Engineer: The surface this nanobody covers is a helical stretch, the loop after it and a bit of nearby strand on the tail terminator from Paraburkholderia.

The target sequence is: MTTPFDDVLDAFEQAARSVPGFNGHAWVEREEKIDREEMPAALILPGEMVPVDLGGDTTAMNFIVKVLVFIGGERPSRRFYPLAADLHQELTWNVALQRLLAELPAPAMGEAEYDNHDGFTGIFQIRYALRLPVERSNISQPA

The starting nanobody is: DVQLVESGGGLVQPGGSLRLSCAASESDFSSYSWAWYRQGPGEQRELVAVITSGGSTTYADSVKGRFTISRDNAKNMVYLLMSNLRPEDTAVYYCNRGPRGPWGQGTQVTVSS

Computed backbone of the complex, before any changes:
């Protein structure tokens, strides 16, 4: 049995794996280092959960999902935005997310980081603040 | 509660155009993404077009190049300009900020020769 939060993360993984530019290199909470040969790659990480009052008997959770996009080689910032646009399209039309979310997914871009330890790599963060409905009587429990 | 009023539908010939409007009673309208959905006879409601708070748009494949979503944050309005209409576009059209409602009454679009 999975929680709705696990289902959201799985849907993000499936959507990212559907972006041709990632070539299937997308994972939820992968612990192993992402190799250069796997880039461009997406790492999907859960963030904060915060209850939100919608009125009546309905309450929601704001659930933050972070997507870290790893791009090796030249001009990683130039190659990031097409990938982010493709990912956003896949998430918007993802059937599982349409069934799970109270609101359409909306990205916010975080700061880019660059690493030159093992060749030049750009690491770009996309934050999705998602709204998941839960019943007011169950606000203290994961949906 | 959000209240949604869709308008602008009607009967139109194939190849014709319509402009749908949505008035949303939402005090924080500008901070949300807004979308048009449609529901054909015996069909489930489906997502048609989305416009983000930043103005970026995306469309269902079946309507790309024919439909244009827009928004007016000053008036709390969302629009759908439909061009080159086809019989398969016949549906009740709804606006919303998400897939779960609440829903307005919708506006009927009928494309028939």
């Amino acid at each position: 049995m999975t929680t709705p939060f696990d289902d959201v993360l799985d849907a993000f993984e499936q959507a990212a794996r559907s972006v041709p530019g990632f070539n299937g290199h997308a994972w939820v909470e992968r612990e192993e280092k992402i190799d250069r040969e796997e880039m461009p790659a997406a790492l999907i990480l859960p963030g904060e959960m915060v209850p939100v009052d919608l009125g009546g008997d309905t309450t929601a959770m704001n659930f933050i999902v972070k997507v870290l996009v790893f791009i090796g080689g030249e001009r990683p910032s130039r190659r990031f935005y097409p990938l982010a646009a493709d990912l956003h399209q896949e998430l918007t039309w993802n059937v599982a997310l349409q069934r799970l979310l109270a609101e359409l997914p909306a990205p916010a871009m975080g700061e880019a980081e660059y690493d030159n330890h093992d060749g030049f790599t750009g690491i770009f963060q996309i934050r999705y603040a998602l709204r998941l409905p839960v019943e007011r009587s169950n606000i203290s429990q994961p949906a | 509660d959000v209240q949604l009023v869709e308008s602008g539908g009607g009967l139109v010939q194939p190849g014709g155009s319509l402009r749908l409007s949505c008035a949303a009673s939402e005090s924080d309208f500008s901070s949300y993404s807004w979308a048009w959905y449609r529901q054909g006879p015996g069909e489930q409601r489906e997502l048609v077009a989305v416009i983000t708070s930043g103005g970026s748009t995306t469309y269902a494949d079946s309507v790309k190049g024919r439909f244009t979503i827009s928004r007016d944050n000053a008036k709390n309005m969302v629009y759908l300009l439909m061009s080159n209409l086809r019989p398969e576009d016949t549906a009740v059209y709804y606006c919303n900020r998400g897939p779960r409602g609440p829903w307005g009454q919708g506006t009927q679009v009928t494309v028939s020769s």

Analyst: Every structure and binding effect here is computed, not measured. Numbering runs sequentially along each chain, with no antibody scheme. Each variant is compared with the parent, the best design so far.

Engineer: Before I put T58->D + R100->D on the order sheet, tell me: does the pair hurt binding?

Analyst: These sit in CDR2 and CDR3, and neither has contacts to go by, since the starting nanobody has no reliable pose. Yes, predicted binding suffers. The variant has no reliable pose either, so contacts can't explain the drop. The parent stays.

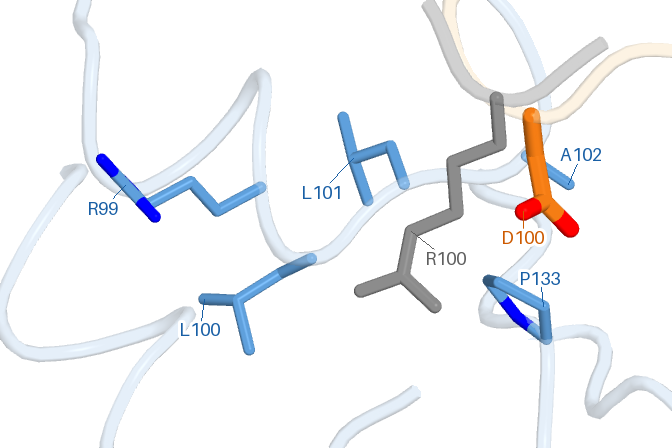
R100->D near target R99, L101 and P133, with the old side chain gray, the new one orange and target residues blue. Only one of the repeated predictions is pictured each time, with dashes for its possible hydrogen bonds; a bond that most other predictions lack is treated as absent in the text.

Engineer: Predict the consequence of P99->S, in CDR3, for target engagement.

Analyst: The proline has no contacts we can trust. Probably stronger engagement, and this variant becomes the parent. A pose emerges with the serine against target Q98. Removing proline's ring may let CDR3 adopt a shape that suits the site.

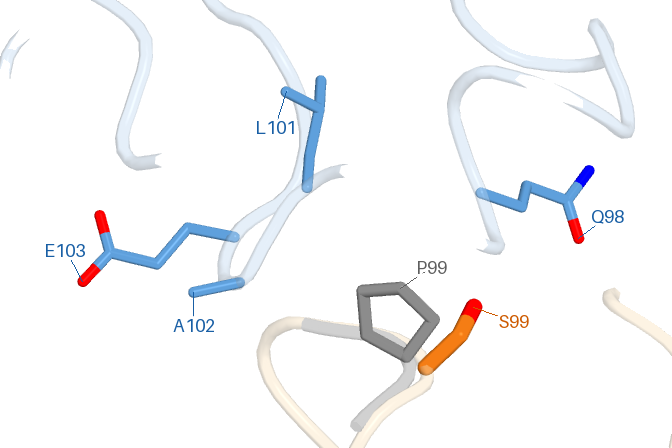
P99->S with target Q98, L101, A102 and E103.

Engineer: Y59 in CDR2 grazes target Q89 and W93, and G98 in CDR3 grazes target A102, E103 and L104. Does Y59->G + G98->Y cost us anything?

Analyst: Yes, a great deal of predicted binding, so we keep the parent. No dependable pose remains. Tyrosine may crowd the target loop, or glycine may loosen CDR2; the pair can't tell us which.

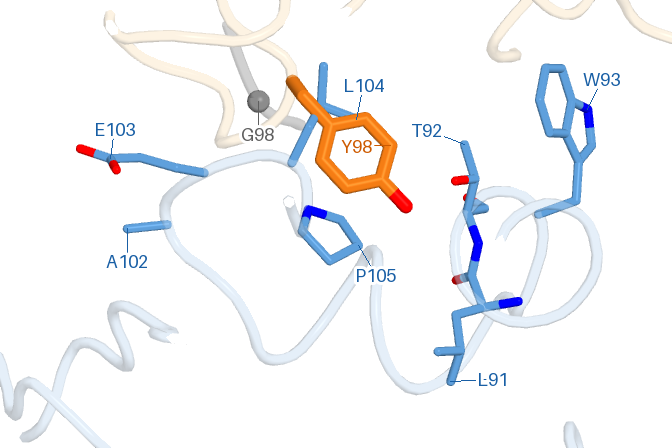
G98->Y overlaid on the parent's pose, with target A102, E103 and L104.

Engineer: S33 in CDR1 rests against target L104. Could S33->L weaken the interaction?

Analyst: Yes, it likely weakens it greatly, and we drop it. The model no longer places the nanobody with confidence. Leucine against leucine sounds favorable, but there may be room only for a small side chain.

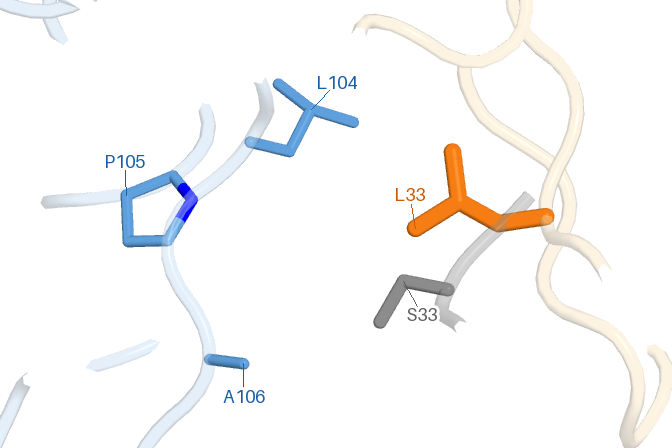
S33->L with target L104, P105 and A106.

Engineer: R97 in CDR3 makes a backbone-to-backbone hydrogen bond with target L104. How's binding affected by R97->P?

Analyst: Very negatively in the prediction, with no clear pose, so arginine stays. Proline lacks an amide hydrogen and restricts the backbone, which could disturb that bond. Losing the arginine side chain could matter just as much.

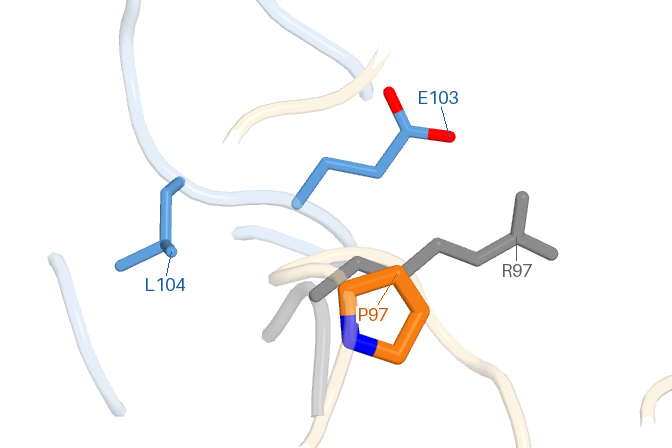
R97->P overlaid on the parent's pose, with target E103 and L104.

Engineer: Before I order R97->L, at that same link to target L104, does it hurt binding?

Analyst: Yes, predicted binding suffers badly, and the parent stands. The pose is again uncertain. Leucine can make ordinary backbone hydrogen bonds, so arginine's side chain seems to contribute something itself, perhaps positive charge near target E103.

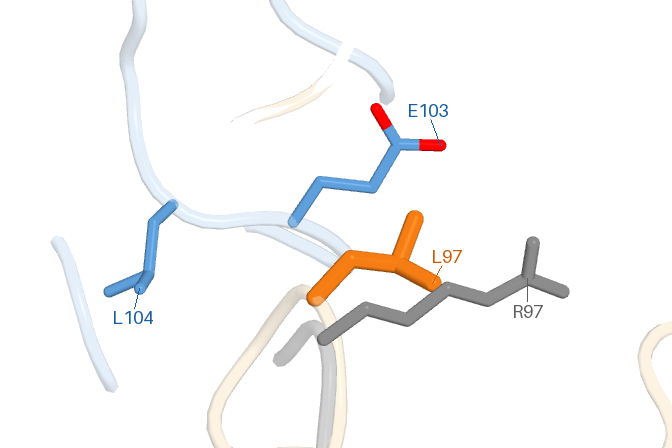
R97->L with target E103 and L104.

Engineer: Our S99 lies against target Q98. Our R100 hydrogen-bonds to the backbones of target R99 and A143 and leans on P133. What do you predict for S99->D + R100->I?

Analyst: Probably much weaker engagement, so neither is kept. There is no settled pose to inspect. The pair adds a negative charge, removes arginine's hydrogen bonds and introduces a beta-branched side chain, and any of these could be responsible.

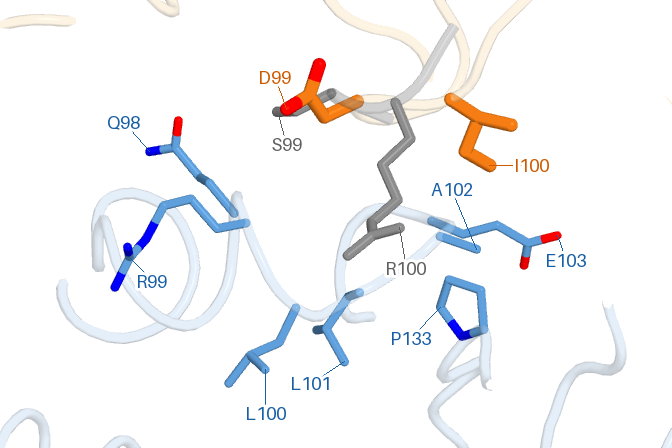
S99->D + R100->I overlaid on the parent's pose, with target Q98, R99, L101 and P133.

Engineer: Does S99->Y, replacing the serine beside target Q98, cost us anything?

Analyst: Yes, some predicted binding is lost, and serine stays. Yet the tyrosine touches target Q98, L101, E103, L104 and P105, hydrogen-bonds to the backbone of T92, and pairs its own backbone with that of A102. Those contacts don't explain the loss. A residue can touch more of the target without improving the design.

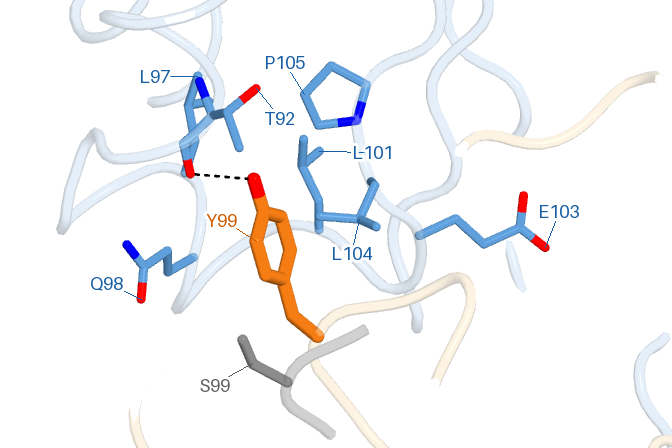
S99->Y with target T92, Q98, L101, E103, L104 and P105.

Engineer: Could R97->E, at the backbone bond to target L104, weaken the interaction?

Analyst: Yes, it likely weakens it severely, leaving no credible pose, and we discard it. Glutamate could be repelled by target E103. Neutral replacements also fare very poorly, though, so the missing arginine may be explanation enough.

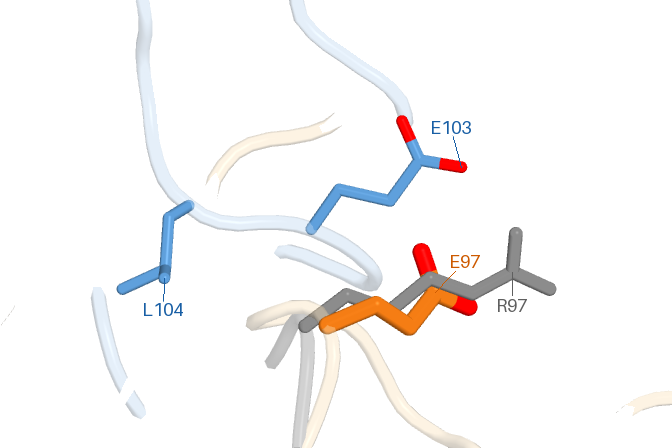
R97->E overlaid on the parent's pose, with target E103 and L104.

Engineer: Y32 in CDR1 sits against target E103, and our R100 still reaches target R99, A143 and P133. How's binding affected by Y32->S + R100->L?

Analyst: Positively, by prediction, and both mutations enter the new parent. The serine makes no lasting contact. The leucine gives up arginine's hydrogen bonds and nestles against target R99, L101 and P133. That largely nonpolar patch plausibly suits it, but neither mutation is tested alone, so the credit belongs to the pair.

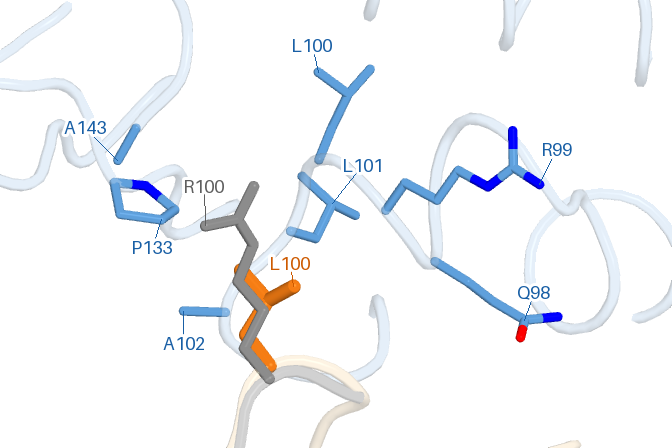
R100->L with target R99, L101, P133 and A143.

Engineer: A35 in CDR1 just brushes target L104, and our L100 sits on that patch of target R99, L101 and P133. Before I order A35->S + L100->I, does it hurt?

Analyst: Yes, predicted binding suffers heavily, and the parent is unchanged. The pose becomes unreliable. A hydroxyl may be unwelcome beside target L104, or isoleucine's branch near the backbone may fit badly. Both variants with isoleucine here do very poorly, but each carries a second mutation.

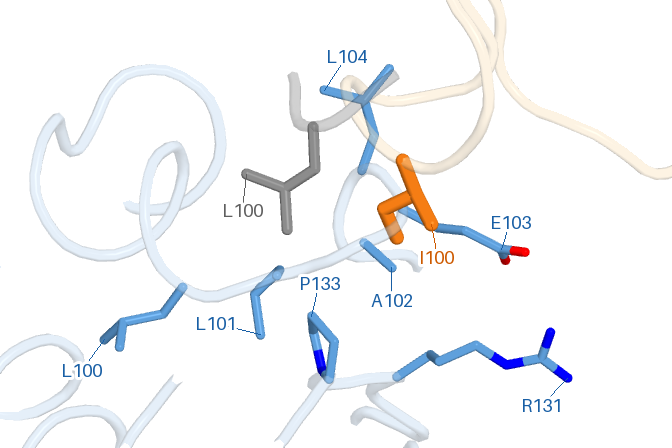
L100->I overlaid on the parent's pose, with target L101, A102 and P133.

Engineer: In this parent, R97 lies against target E103 and forms a salt bridge with it, besides the backbone bond to L104. Predict the consequence of R97->G.

Analyst: Probably far weaker engagement, so we retain arginine. No convincing pose survives. Proline, leucine, glutamate and glycine all lack arginine's long, positive side chain, which suggests it helps hold CDR3 against the target loop.

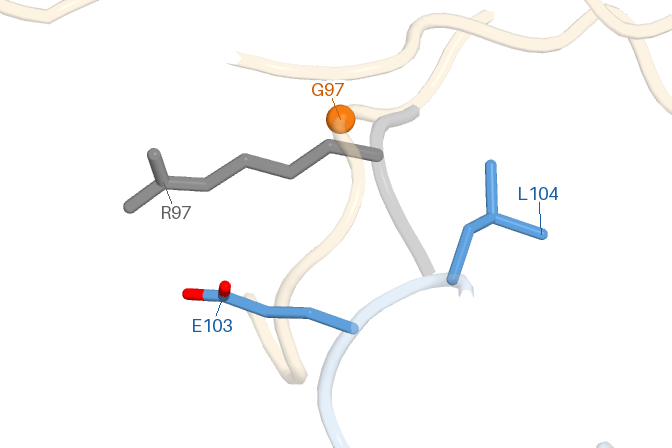
R97->G overlaid on the parent's pose, with target E103 and L104.

Engineer: Does A35->R, replacing the alanine that skims target L104, cost us anything?

Analyst: Yes, predicted binding falls sharply, and alanine stays. The nanobody has no trustworthy placement. A long, charged side chain probably can't be accommodated beside that leucine, so a light contact needn't mean spare room.

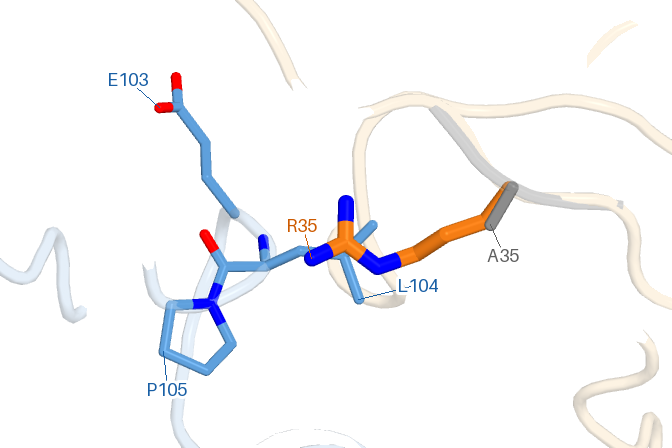
A35->R overlaid on the parent's pose, with target E103, L104 and P105.

Engineer: T58 in CDR2 hydrogen-bonds to Q89 and W93 on the target helix. Could T58->L weaken the interaction?

Analyst: Unlikely; it is predicted to strengthen it, and this becomes the parent. The leucine lies against target H88, T92 and W93. Elsewhere, our V50 now meets target W93, and we gain backbone hydrogen bonds from framework L47 to target W93 and from Y59 to target Q89. Nonpolar packing seems to seat the nanobody better on this helix than threonine's hydrogen bonds do.

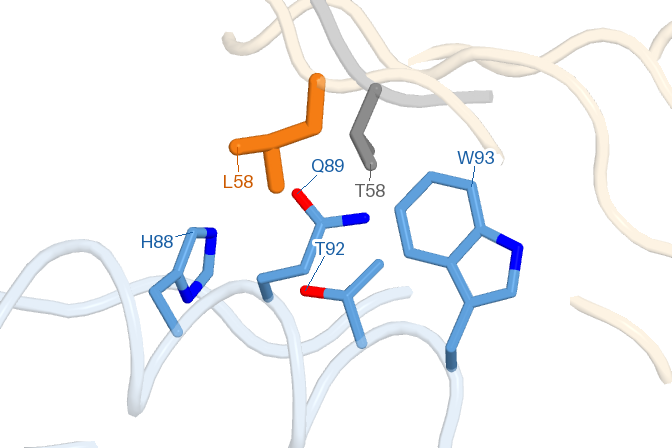
T58->L with target H88, Q89, T92 and W93.

Engineer: V50 in CDR2 touches target T92, W93 and L104. How's binding affected by V50->A?

Analyst: Very negatively, the prediction says, so valine stays. The pose can no longer be pinned down. Valine spans the target's helix and loop, and removing two methyl groups probably leaves a gap between them.

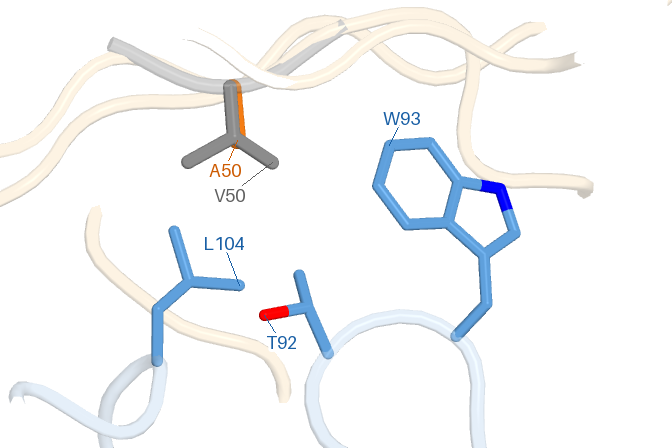
V50->A with target T92, W93 and L104.

Engineer: Our L100 now contacts target R99, L101, A102 and P133. Before I order L100->V, does it hurt binding?

Analyst: Yes, predicted binding suffers, and we keep leucine. Valine only grazes target L101 and A102, and no longer reaches R99 or P133. Being hydrophobic apparently isn't enough; leucine's reach and shape seem to matter.

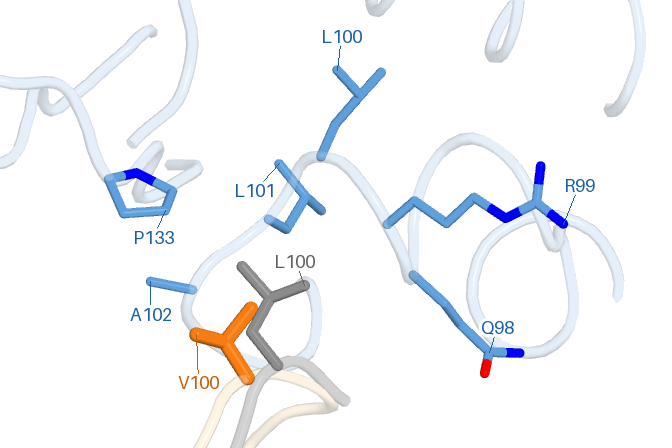
L100->V with target R99, L101, A102 and P133.

Engineer: L58 covers target H88, T92 and W93, and Y59 has its backbone hydrogen bond to target Q89. What do you predict for L58->T + Y59->H?

Analyst: Probably weaker engagement, so the parent holds. Threonine hydrogen-bonds to target Q89 and W93 again and touches W93, while histidine only brushes W93. Our L47 gains contact with target Q98 but loses its bond to W93. Our V50 also loses target W93, and our S99 loses a hydrogen bond to Q98. This largely undoes the gains from T58->L, so histidine's own effect is unclear.

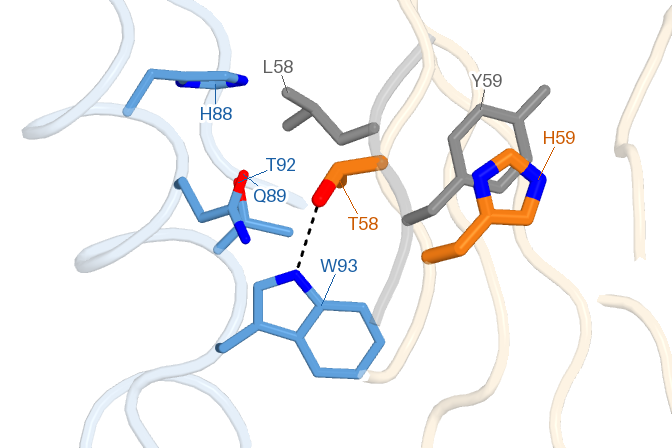
L58->T + Y59->H with target H88, Q89, T92 and W93.

Engineer: Which design comes out best overall?

Analyst: The one carrying Y32->S + T58->L + P99->S + R100->L. Its predicted binding is far better than the start's, though confidence in the interface is only moderate.

Its sequence is: DVQLVESGGGLVQPGGSLRLSCAASESDFSSSSWAWYRQGPGEQRELVAVITSGGSTLYADSVKGRFTISRDNAKNMVYLLMSNLRPEDTAVYYCNRGSLGPWGQGTQVTVSS

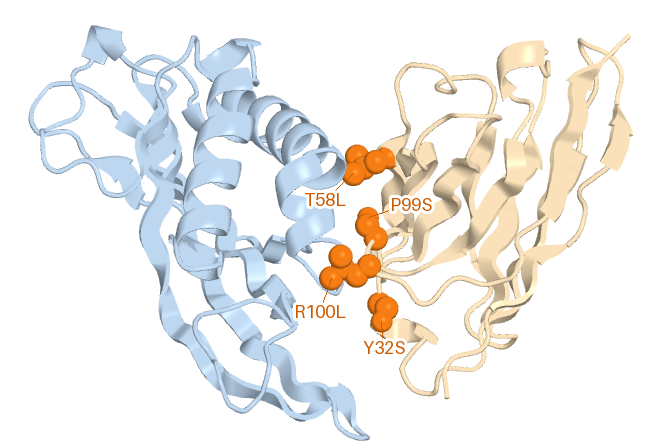
The whole final complex, with the target pale blue, the nanobody pale orange and side chains that differ from the start as orange spheres.

Engineer: What does this target want from a binder?

Analyst: The predictions favor nonpolar cover for the target helix around T92 and W93, supplied by the nanobody's V50 and L58 and framework L47 and A60. Backbone hydrogen bonds from our L47 and Y59 support it. Beside target L104, they favor the small S33 and A35.

In CDR3, they favor R97, whose backbone bonds to target L104, although its salt bridge to E103 isn't seen in the final model. They also favor a small, polar S99 bonding to target Q98, and L100 reaching across target R99, L101, A102 and P133.

They argue against replacing our R97, adding bulk at 33, 35 or 99, having proline at 99, or shortening the side chains at 50 and 100. Acidic residues at 58, 99 and 100, isoleucine at 100, and changes to Y59 or G98 also look unpromising, but that evidence comes only from paired mutations.